# Fitting a nanobody to a head-tail adaptor protein

A glutamate lies on a strand of the target, its negative charge beside a patch of valine, leucine and isoleucine. What should a binder offer such a mixed surface? The target is the head-tail adaptor protein of Sphingomonas sp. Leaf67, and the binder is a nanobody. All structures and binding outcomes here are predictions, with no measurements behind them.

Target sequence: MDPFAMAIDAQYRAPGSVAADYWAGGGTLPPVPVRIIRSRPDRIERFAGFQIDVRTETFEVRRSEVAQPVIGDLIAVGDERFEVLIEPQIDVEGLSWIMLAEPRA

Starting nanobody: QVQLVESGGGLVQAGGSLRLSCAASGSTSGIVKMGWYRQAPGKQREVVATSTIGGSTNYADSVKGRFTISRDNDKNTVDLQMNNLKPEDTADYYCRALKLVSPFSVVAYWGQGTQVTVSS

Numbering runs sequentially along each chain, not by an antibody scheme. The glutamate, Glu102, forms salt bridges with the binder's Arg96 in CDR3 and Lys33 in CDR1, which also pairs with target Glu83. Nearby, CDR3 residues including Leu98, Leu100 and Phe104 cover the hydrophobic patch. Each step starts from the best design so far.

## Thr52Asn + Val106Ser

What happens with asparagine in CDR2 and serine in CDR3? The pair is predicted to bind far worse. Binder Thr52 only grazes target Ile71 and Glu83, while Val106 rests against target Val54; the variant cannot be placed reliably. Losing nonpolar contact may matter, but neither mutation is tested alone.

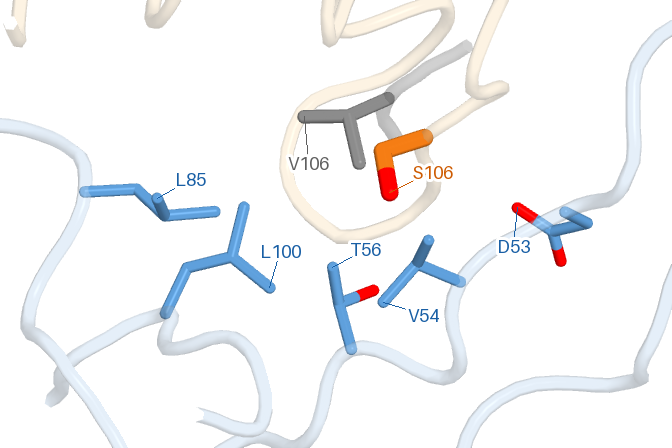
Val106Ser near target Val54 and Leu85, with the old side chain gray, the new one orange and target residues blue. Only one of the repeated predictions is pictured each time, with dashes for its possible hydrogen bonds; the discussion ignores those that don't recur across predictions.

## Leu98Glu

Can a charge replace this CDR3 leucine? Leu98Glu is predicted to be severely damaging. The leucine lies against target Val54 and Leu85, and with glutamate no dependable binding arrangement emerges. A carboxylate probably suits neither those greasy neighbours nor the like charge of target Glu102.

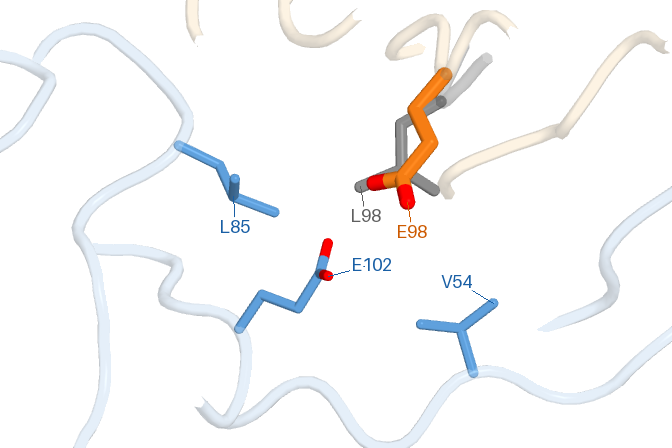
Leu98Glu beside target Val54, Leu85 and Glu102.

## Ala108Glu

How does glutamate fare farther along CDR3? Ala108Glu is predicted to be advantageous and is kept. Alanine scarcely reaches target Ile52 and Val54, whereas glutamate leans on Val54. No salt bridge appears, so its length may count for more than its charge.

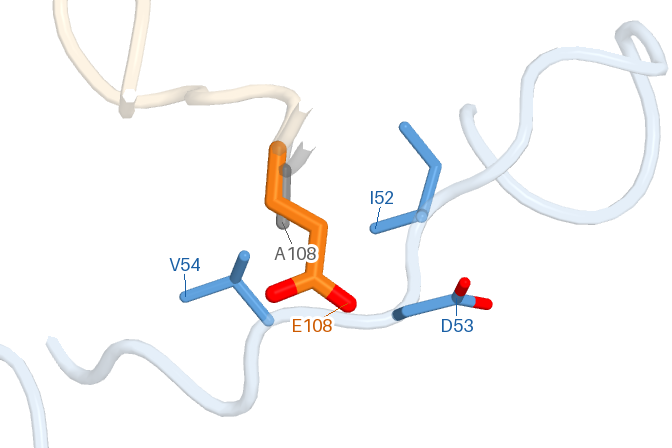
Ala108Glu with target Ile52, Asp53 and Val54.

## Ser56Asn + Leu98Ile + Leu100Tyr

What if both CDR3 leucines change along with a CDR2 serine? The result is much less likely to bind, by the model. In the best design so far, Ser56 skims the target, Leu98 meets target Val54, Leu85 and Glu102, and binder Leu100 meets target Ile86. The variant's position is uncertain. Altered branching or a bulky ring could spoil the fit, though the effects cannot be separated.

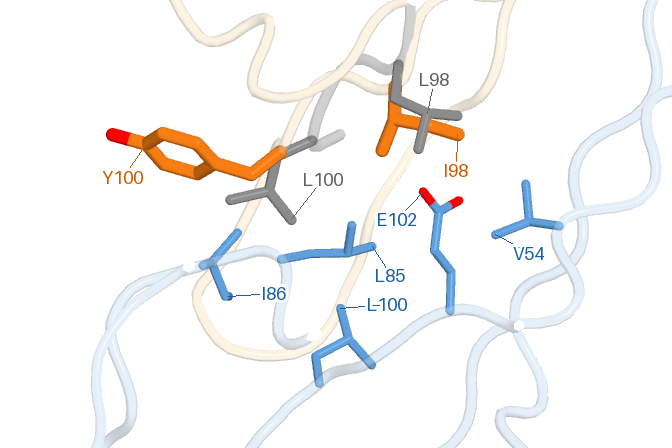
Leu98Ile + Leu100Tyr near target Val54, Leu85 and Ile86.

## Arg96Leu

Could leucine serve in place of the CDR3 arginine? Arg96Leu is predicted to bind far worse. Leucine cannot make arginine's salt bridge to target Glu102, and no convincing complex forms. Since this mutation stands alone, it suggests that the charge pair is an anchor.

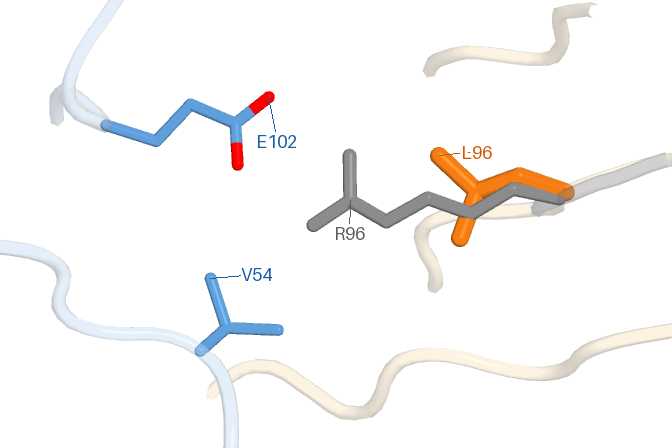
Arg96Leu laid onto the earlier design's pose, with target Val54 and Glu102.

## Lys33Gly + Leu98Met

What about glycine in CDR1 with methionine in CDR3? Together they are predicted to be highly damaging. Glycine removes the side chain that bridges target Glu83 and Glu102, while methionine replaces the branched leucine with a flexible chain. Either could explain why the nanobody finds no clear seat.

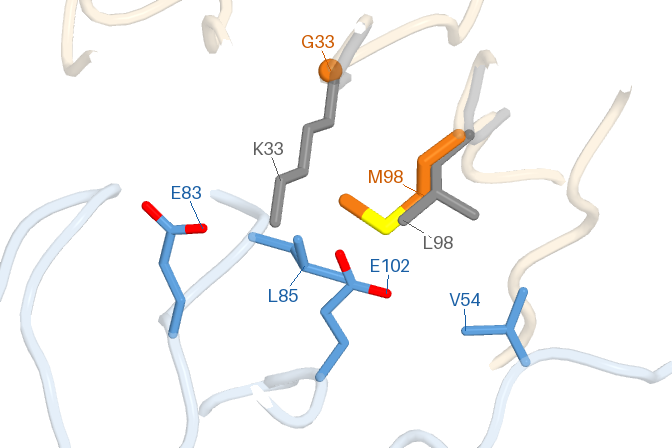
Lys33Gly + Leu98Met laid onto the earlier pose, with target Glu83, Leu85 and Glu102.

## Arg96Tyr + Leu98Asn

Do neutral polar groups suit these CDR3 positions? By the model, this variant is far less likely to bind. Tyrosine lacks the charge that pairs with target Glu102, and asparagine lacks leucine's nonpolar surface for target Val54 and Leu85. Both losses plausibly contribute, but the new contacts are unresolved.

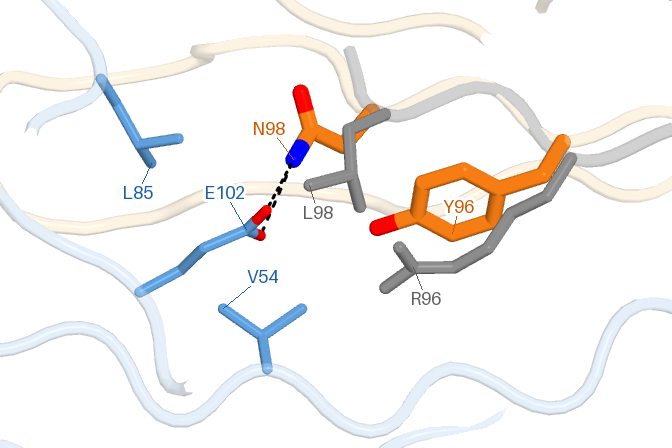
Arg96Tyr + Leu98Asn beside target Val54, Leu85 and Glu102.

## Thr52Met + Arg96Leu + Phe104Pro

Does Arg96Leu behave differently alongside methionine and proline? Predicted binding is again far worse. Binder Thr52 had met target Ile71, and Phe104 had covered target Ile86, Ile98 and Leu100; now no placement is trustworthy. Arg96Leu already does such damage alone, so we learn little about its companions.

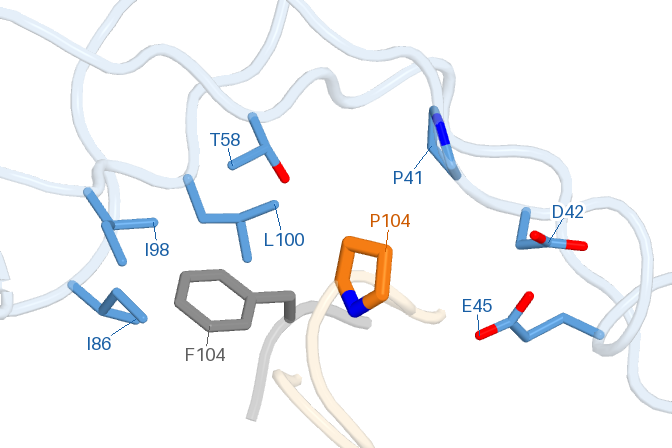
Phe104Pro laid onto the earlier pose, near target Ile86, Ile98 and Leu100.

## Leu98Phe

Would a larger hydrophobic residue suit position 98? Leu98Phe is predicted to be very damaging. Leucine's fit among target Val54, Leu85 and Glu102 gives way to an ill-defined complex. Taken with Leu98Glu, this suggests that size and shape matter here as well as nonpolar character.

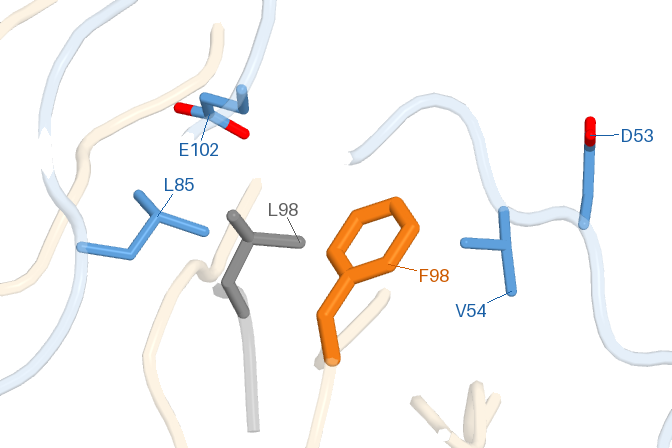
Leu98Phe with target Val54, Leu85 and Glu102.

## Ser56Thr + Ser105Phe

What comes of enlarging two serines? The pair is predicted to bind better, and both carry forward. Binder Thr56 settles against target Gly72, which serine only brushed. Phe105 trades serine's hydrogen bond to target Glu45 for contact with target Ile44, and neighbouring Phe104 gains target Gln89. Added packing probably outweighs the lost bond, though neither mutation can claim the credit.

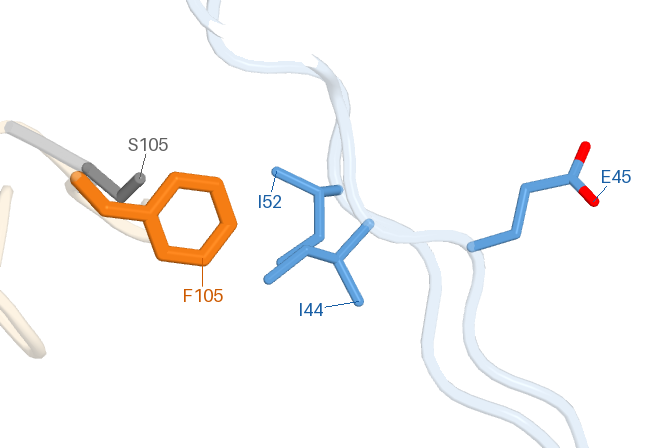
Ser105Phe near target Ile44, Glu45 and Ile52.

## Gly54Asp + Phe104Asn + Glu108Leu

Suppose CDR2 gains an acid while CDR3 gives up a ring and an acid? The combination is predicted to bind much worse. Binder Gly54 had been just within reach of target Ile71, Phe104 had spanned the patch around target Ile98, and Glu108 had touched target Val54. The variant has no reliable orientation. Losing the ring is a plausible cause, but is not isolated.

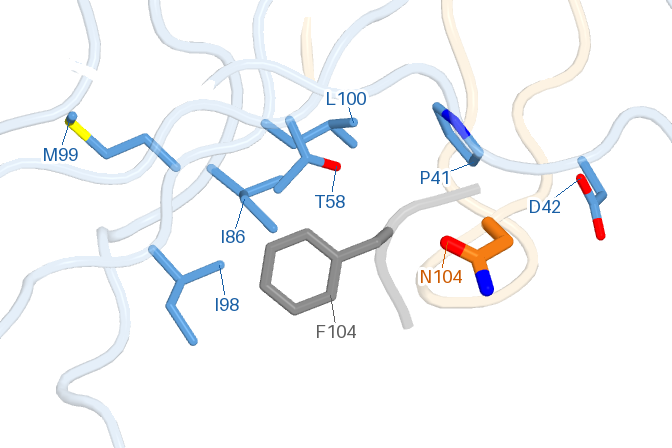
Phe104Asn laid onto the earlier pose, near target Ile86, Ile98 and Leu100.

## Leu98Ser + Phe104Ser

Can serines stand in for leucine and phenylalanine? The model makes binding far less likely. Small hydroxyl side chains presumably leave bare the target surface around Val54, Leu85, Ile98 and Leu100, although the new complex is too uncertain to show it.

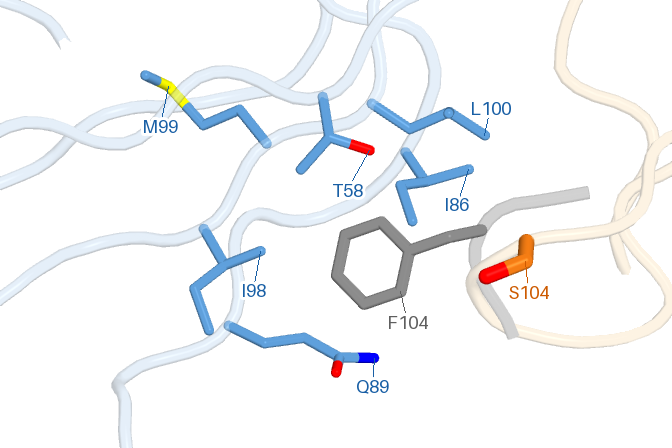
Phe104Ser with target Ile86, Gln89, Ile98 and Leu100.

## Asn58Ser + Ser102Ala

What does trimming a residue in each of CDR2 and CDR3 do? This step is predicted to be advantageous, and both mutations stay. Binder Ser58 touches target Arg104 as asparagine did, while binder position 102 has no lasting target contact before or after. The contacts do not explain the gain.

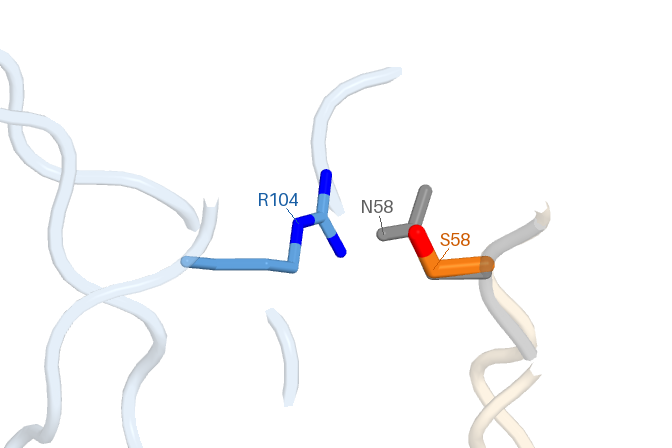
Asn58Ser beside target Arg104.

## Pro103Leu

And leucine for the CDR3 proline? Pro103Leu is predicted to bind worse and is dropped. Neither residue holds a steady contact with the target. Proline restricts the backbone, so it may help shape the loop that presents binder Phe104.

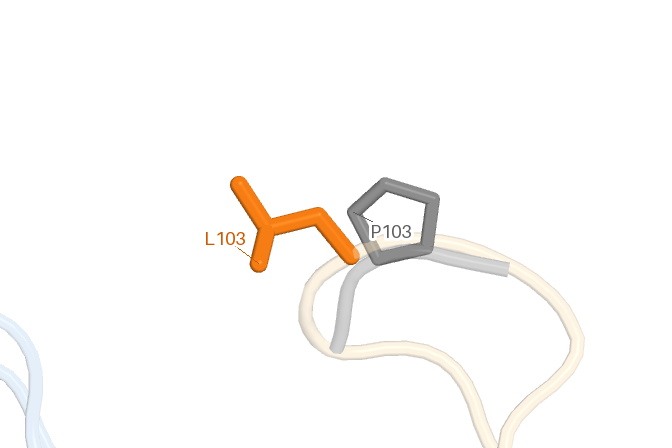
Pro103Leu, with no target residue close enough to draw.

## Ser29Pro + Gly30Asn + Gly54Ala

How do two CDR1 mutations combine with an extra methyl group in CDR2? The design is more likely to bind, by the model, and all three are retained. Binder Ala54 rests on target Ile71, which glycine hardly reached, and binder Val101 picks up target Phe47. Positions 29 and 30 still make no persistent contact. Closer packing or stiffer loops could be responsible.

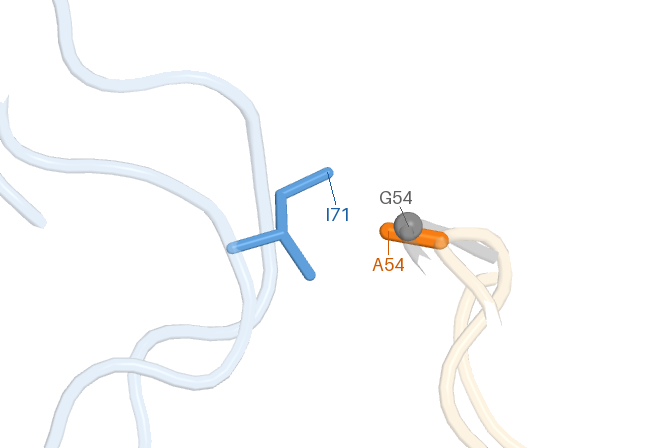
Gly54Ala beside target Ile71.

## Val32Tyr

What does an aromatic ring bring to CDR1? Val32Tyr is predicted to be damaging and is not kept. Valine only skirts target Leu85 and Ile86, whereas tyrosine contacts target Ile71, Ile86 and Glu87 and hydrogen-bonds to Glu87. These added contacts do not explain the loss; perhaps the ring disturbs neighbouring binder Lys33.

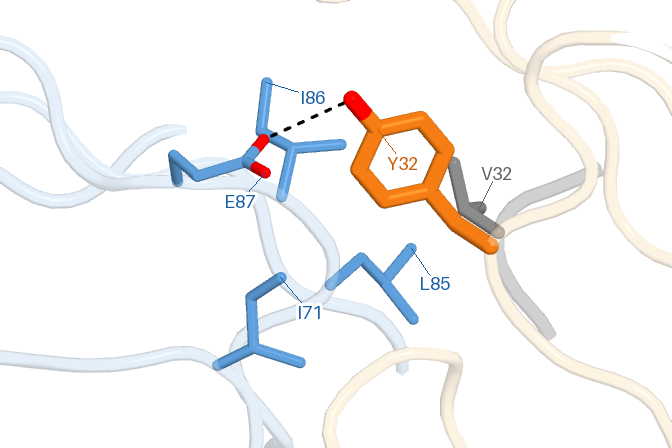
Val32Tyr among target Ile71, Leu85, Ile86 and Glu87.

## The design and its target

The overall best design carries Ser29Pro + Gly30Asn + Gly54Ala + Ser56Thr + Asn58Ser + Ser102Ala + Ser105Phe + Ala108Glu. It is predicted to bind far better than the start, with moderate confidence in its interface.

Final nanobody: QVQLVESGGGLVQAGGSLRLSCAASGSTPNIVKMGWYRQAPGKQREVVATSTIAGTTSYADSVKGRFTISRDNDKNTVDLQMNNLKPEDTADYYCRALKLVAPFFVVEYWGQGTQVTVSS

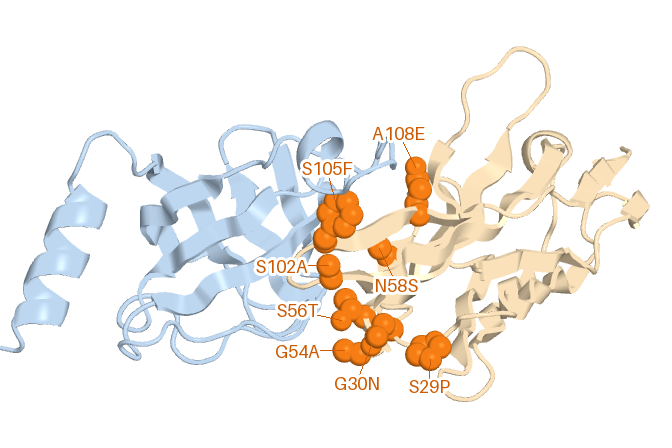
The final complex, with the target pale blue, the binder pale orange and side chains that differ from the start as orange spheres.

So what does this target want? The predictions favor positive charges facing its glutamates: binder Arg96 against Glu102 and, on less direct evidence, Lys33 against Glu83 and Glu102. They favor leucine at 98 against target Val54 and Leu85, with hydrophobic Leu100, Phe104 and Val106 alongside, although these three binder residues are only ever changed in combinations.

Around that core, the favored design uses small side chains in CDR2, with Ala54, Thr56 and Ser58 meeting target Ile71, Gly72 and Arg104. Larger ones extend CDR3's reach: Phe105 ends up against target Phe47 and Ile52, and Glu108 against target Val54, despite the like charge of nearby Asp53.

The predictions argue against removing the charge at binder position 96, placing an acid or a ring at 98, exchanging Pro103 for leucine, and enlarging Val32 to tyrosine, even though that adds contacts.